Mutations in a minibinder against an actinomycete transthyretin/hydroxyisourate hydrolase domain

The starting design was an 84-residue minibinder that sat along a strand of its target, a transthyretin/hydroxyisourate hydrolase domain-containing protein from Actinomycetes. All structures and binding effects reported here were computed, not measured.

Target, possibly one domain of the full protein: MSISVQALDGIHGRSVVGMRVGLEKHEDGVWSVVAKAKTDGTGGVGAWDTQHLTRGLYRIVFDSDYYFVGLGLSAPYPEINVLFRIRDDLDAYRIQVLISPYSYSIFCGSQD

Starting design: SSSRRYHLEVRAGGKVLSLVLRPDSGDLVAQLARFFRRAMSLMPGVPPEILLRHFDEFMKFAGVSEEDRRRAQELLREIIRESQ

Co-folded model of the target and the binder:
């Protein structure tokens, strides 16, 4: 099981560096933090261990407001949440967000 | 060949548009163009060049061939010019 996460800046097409990212699991009505990281020089998260994650409902929380505030910008959204299911028949998940002050896009793919 | 499907979700102004794409589809460029026109129409507050960048990055993410990416980029830029 692997989860690949990346954040890109939609204005300049650059990597989003130093943005806080959390992985949370939903169990019995409660969201619990499973992993935390910051995006690196590629916009990716290379430091968290996701190999032991079980099937279930998860979300990735990107602290996009912190990123934009650091640039002197204001965006209409305080964070980006990407909700997804880890399934037993898939062993790799790729999630990429492209963020800008006006909009964001979520790209999702999975490997068999 | 690629049997994988890739999901693009674009969000702006409380609106959401979604596309599921197979990078080896025979009508790939046409699908992207139709979706791009819809995004421009539904999300007029987003600069078209920003939308184009979102589509370019999605095509890279989904492993769309260099040839199809160039064809799509050319068509999407033409769509933007038509709207000006």
């Amino acid at each position: 099981m692997s989860i690949s996460v990346q954040a890109l800046d939609g204005i300049h097409g650059r990597s989003v560096v130093g943005m806080r990212v959390g992985l949370e699991k939903h169990e019995d009505g409660v969201w619990s933090v499973v992993a935390k990281a910051k995006t690196d020089g590629t916009g990716g998260v290379g430091a968290w261990d996701t190999q032991h994650l079980t099937r279930g409902l998860y979300r990735i929380v990107f602290d996009s407001d912190y990123y934009f505030v650091g640039l002197g910008l204001s965006a209409p959204y305080p964070e980006i949440n990407v909700l997804f299911r880890i399934r037993d028949d898939l062993d790799a998940y790729r999630i990429q967000v492209l963020i800008s002050p006006y909009s964001y896009s979520i790209f999702c793919g999975s490997q068999d | 060949s690629s049997s994988r499907r890739y999901h693009l979700e674009v969000r702006a102004g409380g609106k959401v548009l979604s596309l599921v794409l197979r990078p080896d589809s025979g009508d790939l460029v046409a699908q992207l163009a139709r979706f791009f026109r819809r995004a421009m129409s539904l999300m007029p507050g987003v600069p078209p060049e920003i939308l184009l960048r979102h589509f370019d990055e999605f095509m890279k993410f989904a492993g769309v061939s260099e040839e199809d990416r160039r064809r799509a980029q050319e068509l999407l830029r033409e769509i933007i010019r038509e709207s000006q």

The binder's first strand extended the target's sheet, with His7, Glu9 and Arg11 making backbone hydrogen bonds to target Cys108, Ile106 and Tyr104, respectively. Binder Leu8 packed against target Phe107, as did Glu57, Phe58 and Phe61 from the binder's second helix. Earlier in that helix, His54 lay against target Leu98, Tyr104 and Ser105, and Arg53 hydrogen-bonded to the target loop backbone at Gly10 and Ile11. Each design was compared with the reference, meaning the best design up to that point.

Design 1. The His54→Tyr substitution was predicted to be neutral for affinity. On the second helix, tyrosine kept the packing against target Leu98, Tyr104 and Ser105, but traded histidine's hydrogen bond to target Ser105 for bonds to Ser100 and Ser103. The exchange appeared to be an even one, and the reference stayed.

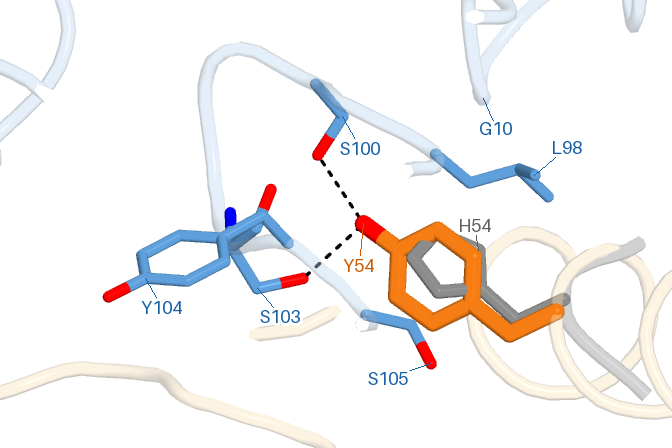
His54→Tyr near target Leu98, Ser100, Ser103 and Ser105, with the old side chain gray, the new one orange and target residues blue. In every panel, a dashed line is a polar contact in that particular model; the text follows the consensus of the predictions, so the two can differ.

Design 2. The Glu57→Val variant, set against the reference, was a weaker predicted binder. Both side chains rested on target Leu98 and Phe107, so the contacts did not explain the loss. Valine's β-branched shape may have suited the second helix poorly.

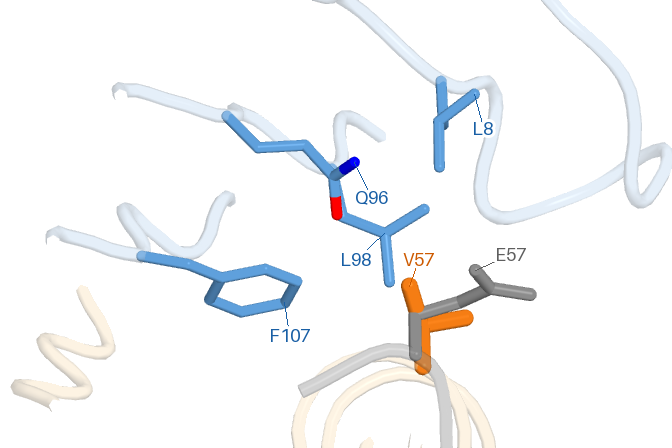
Glu57→Val with target Leu98 and Phe107.

Design 3. The computed effect of Glu57→Phe on binding was strongly detrimental. The binder adopted a different pose, in which this helix position left target Leu98 and Phe107 for target Gln6 and Leu8. The new arrangement was presumably a poorer fit, despite the added hydrophobic surface.

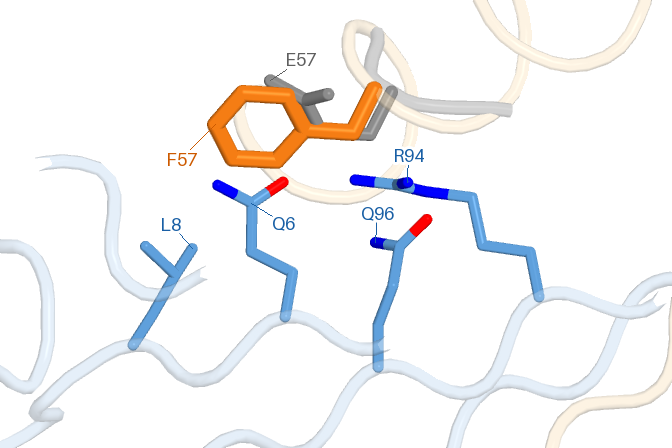
Glu57→Phe with target Gln6 and Leu8, the old binder superimposed on the new pose.

Design 4. For Glu57→Tyr, the predicted binding verdict was neutral. Tyrosine stayed on target Leu98 and Phe107 and also reached target Leu8. Its hydroxyl may have made a ring easier to accommodate here than phenylalanine's, but Glu57 was retained.

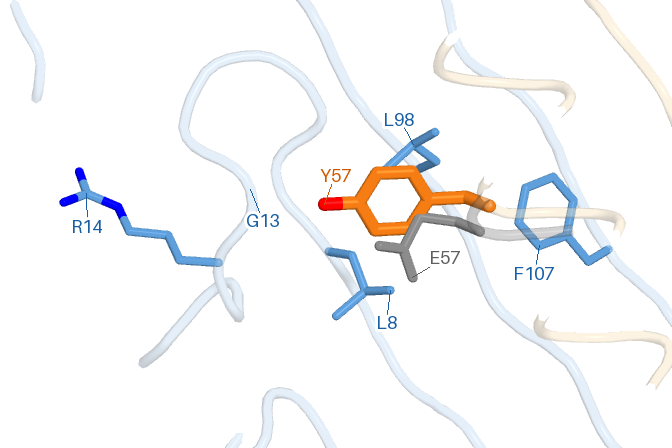
Glu57→Tyr with target Leu8, Leu98 and Phe107.

Design 5. Logged Pro47→Phe. Predicted affinity for the target: maintained. The loop proline had leaned on target Tyr102. In a different pose, phenylalanine met target Gly13 and made a backbone hydrogen bond to target Gly10, apparently replacing one loop contact with others of similar worth.

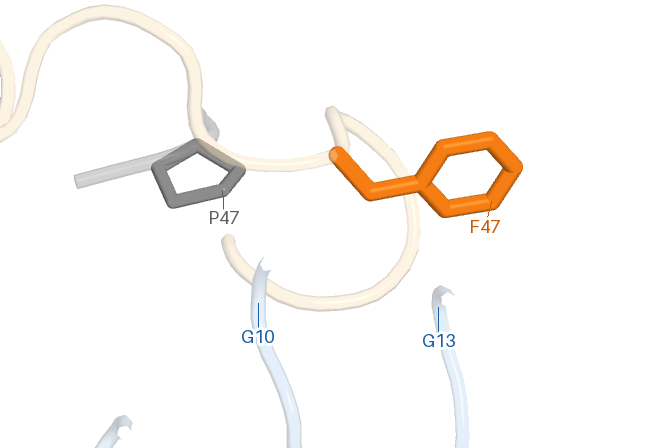
Pro47→Phe with target Gly10 and Gly13, the old binder superimposed on the new pose.

Design 6. Within the binder, the His54→Asn change did not appreciably alter modelled affinity. The binder docked differently, and the smaller helix residue left target Leu98, Tyr104 and Ser105 to contact target Leu8 and Phe107 and hydrogen-bond to target Gln96. Like tyrosine, asparagine may have been tolerated because it found other polar partners.

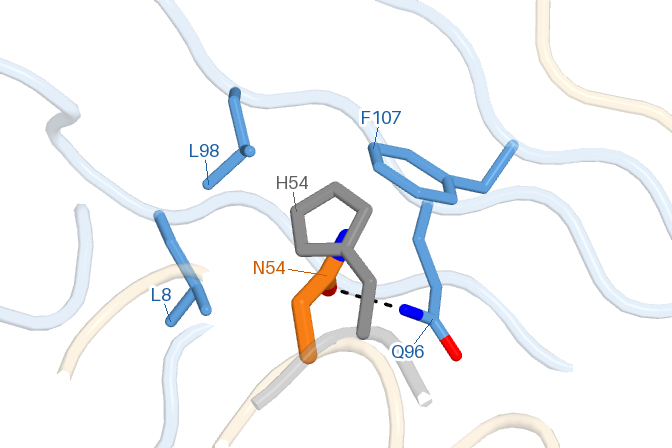
His54→Asn with target Leu8, Gln96 and Phe107, the old binder superimposed on the new pose.

Design 7. The Ile50→Lys substitution sharply reduced predicted affinity. Isoleucine, on the second helix, had only grazed target Gly10, Ile11, Ser100 and Ser103. The variant could not be placed reliably, so its contacts were unknown. One possible cost was bringing a charge against an uncharged patch.

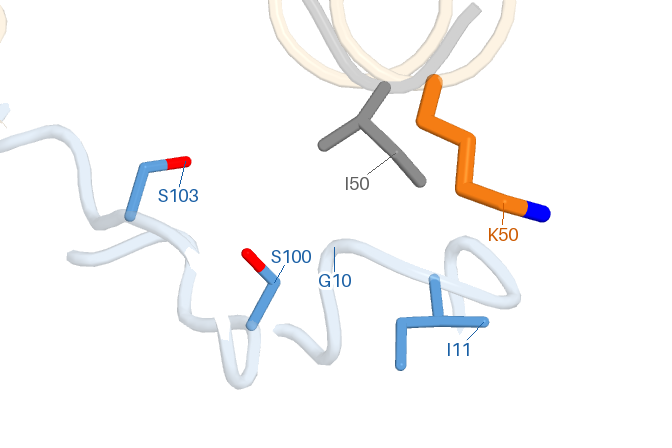
Ile50→Lys with target Gly10, Ile11, Ser100 and Ser103, the variant superimposed on the earlier pose.

Design 8. The Leu8→Phe variant was modelled as a weaker binder than the reference. From the first strand, leucine had packed against target Phe107. Phenylalanine lost that contact in a changed pose and merely brushed target Cys108 and Gly109, suggesting that the ring did not fit leucine's space.

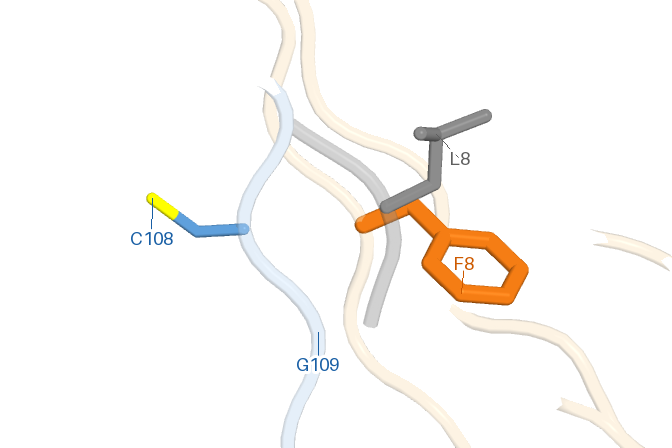
Leu8→Phe with target Cys108 and Gly109, the old binder superimposed on the new pose.

Design 9. The predicted effect of Arg11→His on binding was strongly favorable. Histidine preserved the first strand's backbone pairing and packing with target Tyr104, and added a side-chain hydrogen bond to it. A compact polar ring probably complemented the tyrosine better than the long, flexible arginine had. This design became the reference, and His11 was carried forward.

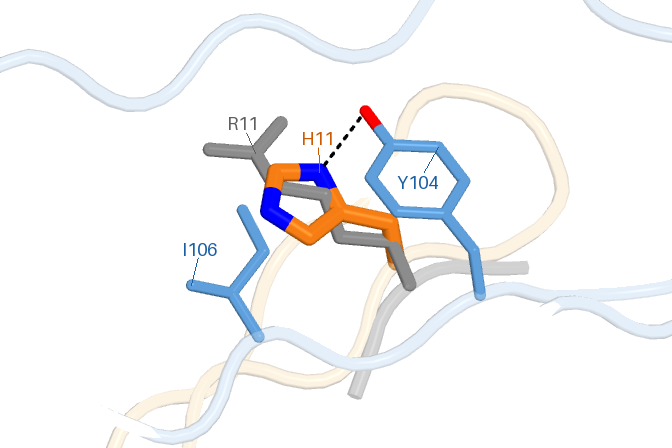
Arg11→His with target Tyr104 and Ile106.

Design 10. For Glu9→His, the computed binding verdict was neutral. In the new reference, this strand residue held target Ile106 through the backbone alone. Histidine kept that bond and added packing on the isoleucine without evident benefit, which suggested that the main chain did most of the work.

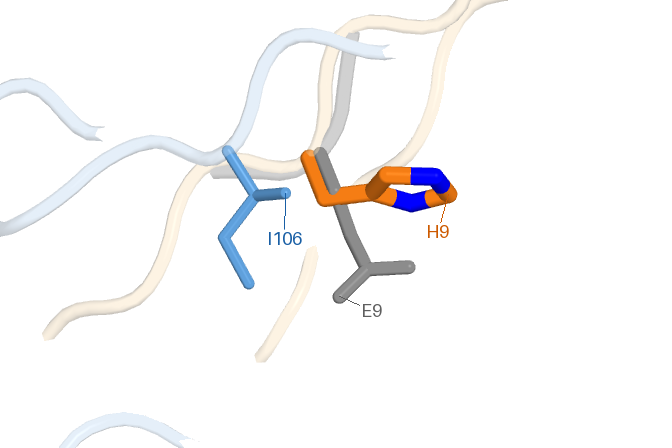
Glu9→His with target Ile106.

Design 11. Logged Arg5→Tyr. Expected affinity for the target: maintained. In the loop before the first strand, arginine had skimmed target Cys108, Gly109 and Ser110. Tyrosine touched the last two just as lightly and seemed to find no surface for its ring.

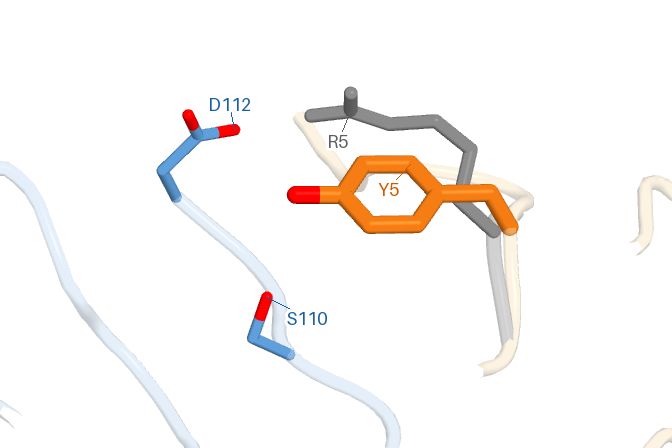
Arg5→Tyr with target Ser110 and Asp112.

Design 12. Within the binder, the His7→Glu change left predicted affinity about the same. The strand's backbone hydrogen bond to target Cys108 survived, although binder Val46 lost a contact with target Ser103. Pairing through the main chain likely explained the tolerance for a different shape and charge.

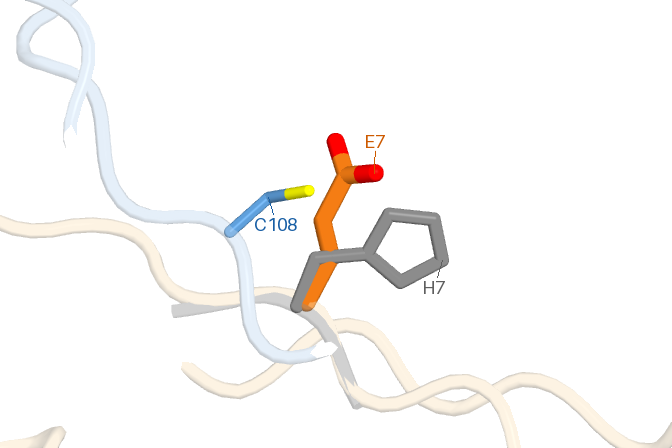
His7→Glu with target Cys108.

Design 13. The Ile50→Leu substitution enhanced predicted affinity. In the reference, isoleucine scarcely reached target Ser100 and Ser103, whereas leucine settled against target Gly10 and Gly13 as the pose shifted. Glycines leave the backbone exposed, and leucine, branching farther from the helix, may have covered it better. Elsewhere, binder Phe35 gained packing on target Phe107, binder Met43 met target Ser103, and binder Glu9 gained a backbone hydrogen bond to target Ser105. Binder Ala12 and Val46 lost target Ser103, and binder Pro47 lost target Tyr102. The benefit may therefore have come from the whole rearrangement. This design, carrying His11 and Leu50, became the reference.

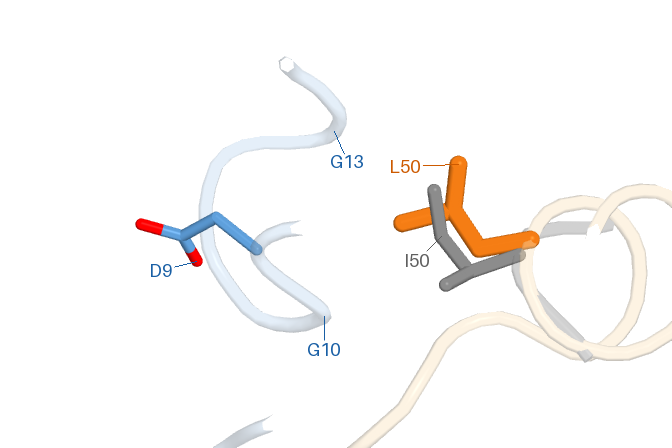
Ile50→Leu with target Asp9, Gly10 and Gly13, the old binder superimposed on the new pose.

Design 14. The Leu8→Phe variant, set against this new reference, was a much weaker predicted binder. This time the strand residue kept target Phe107 and added target Ile106, while binder Glu57 and Phe61 also gained packing on Phe107. However, binder Phe35 lost that target ring, and binder His54 lost its hydrogen bonds to target Gln96. The extra bulk seemed to displace better interactions than it created.

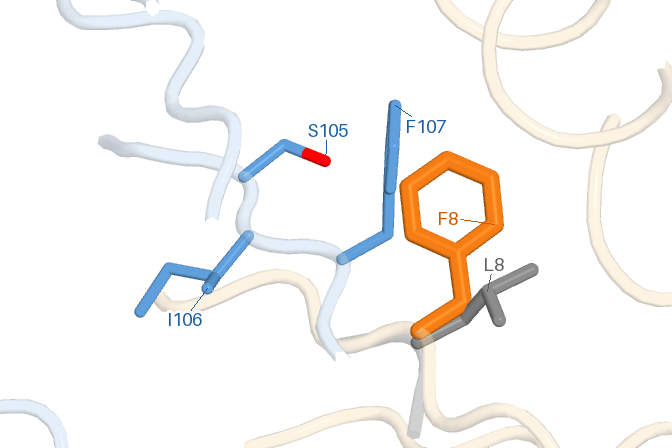
Leu8→Phe with target Ser105, Ile106 and Phe107.

Design 15. The modelled effect of Glu57→Gln on binding was neutral. In the shifted pose, this helix position only brushed target Gln96, and glutamine made similarly faint contact with target Gln6 and Gln96. The negative charge appeared dispensable here.

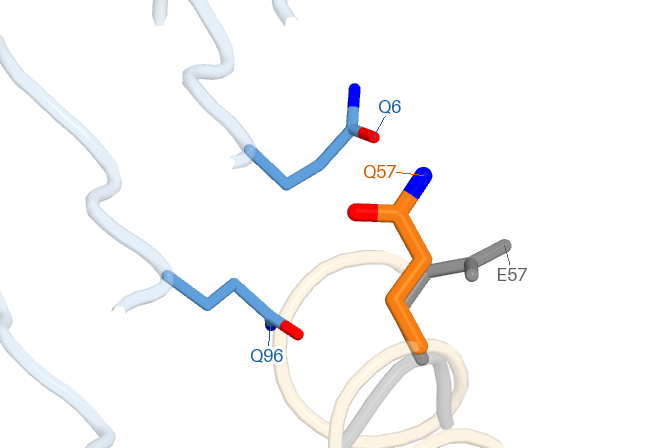
Glu57→Gln with target Gln6 and Gln96.

Design 16. For Leu42→Pro, the predicted binding verdict was strongly unfavorable. Leucine, in the first helix, had hardly touched target Ser103, and proline made no consistent target contact. Binder Leu50 gained target Leu98, but binder Met43 lost target Ser103 and Tyr104, and binder Tyr6 lost target Gly109. Proline lacks the amide hydrogen that a helix uses, so it probably distorted the backbone that positioned Met43.

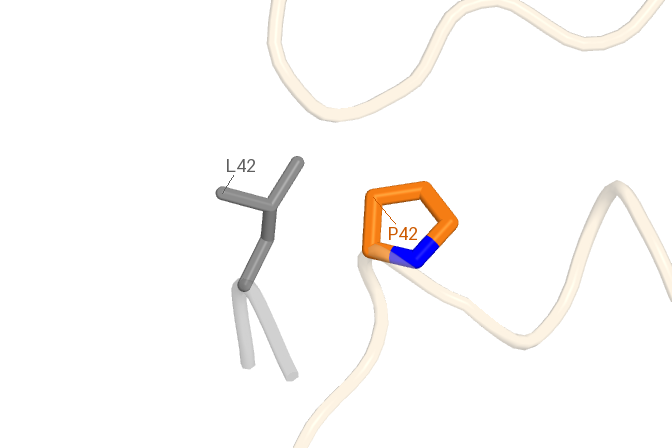
Leu42→Pro, with no target residue near enough to be drawn.

Design 17. Logged Leu8→Glu. Predicted affinity for the target: greatly worsened. The strand residue still lay against target Phe107, so its partner was unchanged. The likely cost was burying a carboxylate, stripped of water, against an aromatic ring where leucine had offered a nonpolar surface.

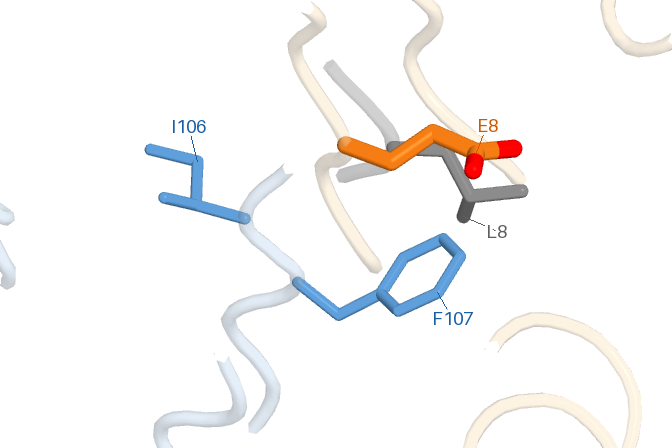
Leu8→Glu with target Ile106 and Phe107.

Design 18. Within the binder, the Glu57→Leu change made little difference to computed affinity. Glutamate had grazed target Gln96, and leucine remained peripheral near target Gln6, Leu8, Arg94 and Gln96. Binder Arg4, Leu50 and Phe61 gained packing on target Gln111, Leu98 and Ser110, respectively, perhaps offset by binder Phe35 leaving target Phe107.

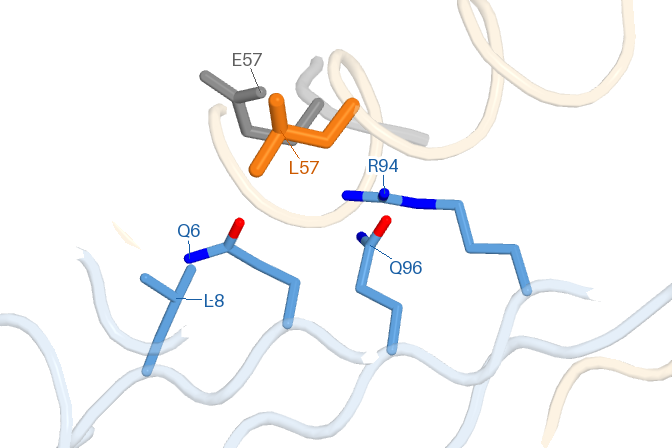
Glu57→Leu with target Gln6, Leu8, Arg94 and Gln96.

Design 19. The Ser1→Gln substitution was neutral with respect to predicted affinity. At the binder's amino terminus, both residues made only glancing contact with target Asp112. The two chain ends were probably too mobile to contribute much.

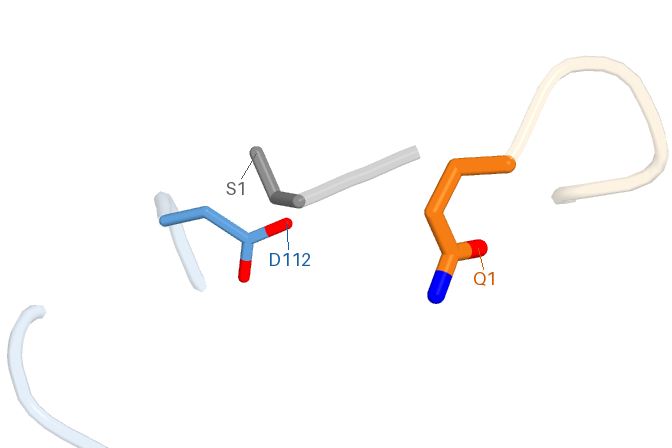
Ser1→Gln with target Asp112, the old binder superimposed on the new pose.

The best design overall was design 13, carrying Arg11→His/Ile50→Leu. It was predicted to bind far better than the starting design, and its interface was modelled with confidence.

Final design: SSSRRYHLEVHAGGKVLSLVLRPDSGDLVAQLARFFRRAMSLMPGVPPELLLRHFDEFMKFAGVSEEDRRRAQELLREIIRESQ

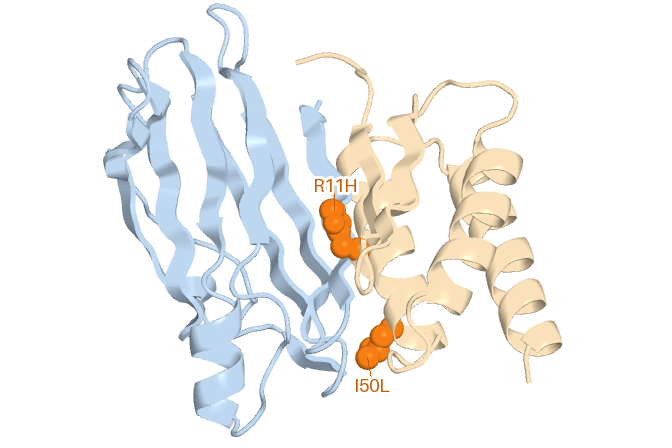
The final complex, with the target pale blue, the binder pale orange and the Arg11→His/Ile50→Leu side chains as orange spheres.

Against this target, the predictions favored a binder strand paired through positions 7, 9 and 11 with target Cys108, Ile106 and Tyr104. Binder positions 7 and 9 tolerated the replacements tried, while position 11 did better with histidine, which also hydrogen-bonded to the tyrosine through its side chain. Target Phe107 formed the hydrophobic center, surrounded in the final model by binder Leu8, Phe35, His54, Phe55 and Phe58, although those phenylalanines were never varied. Leucine was the preferred side chain both at binder position 8, against that ring, and at position 50, over target Gly10 and Gly13. In the starting design, position 54 accepted other side chains able to pack and hydrogen-bond.

The predictions disfavored phenylalanine or glutamate at binder position 8, lysine at 50, proline in the first helix at 42 and, in the starting design, valine or phenylalanine at 57. Mutations near the binder's amino terminus brought no computed gain, and extra contacts alone were a poor guide to predicted affinity, especially when they displaced existing ones around target Phe107.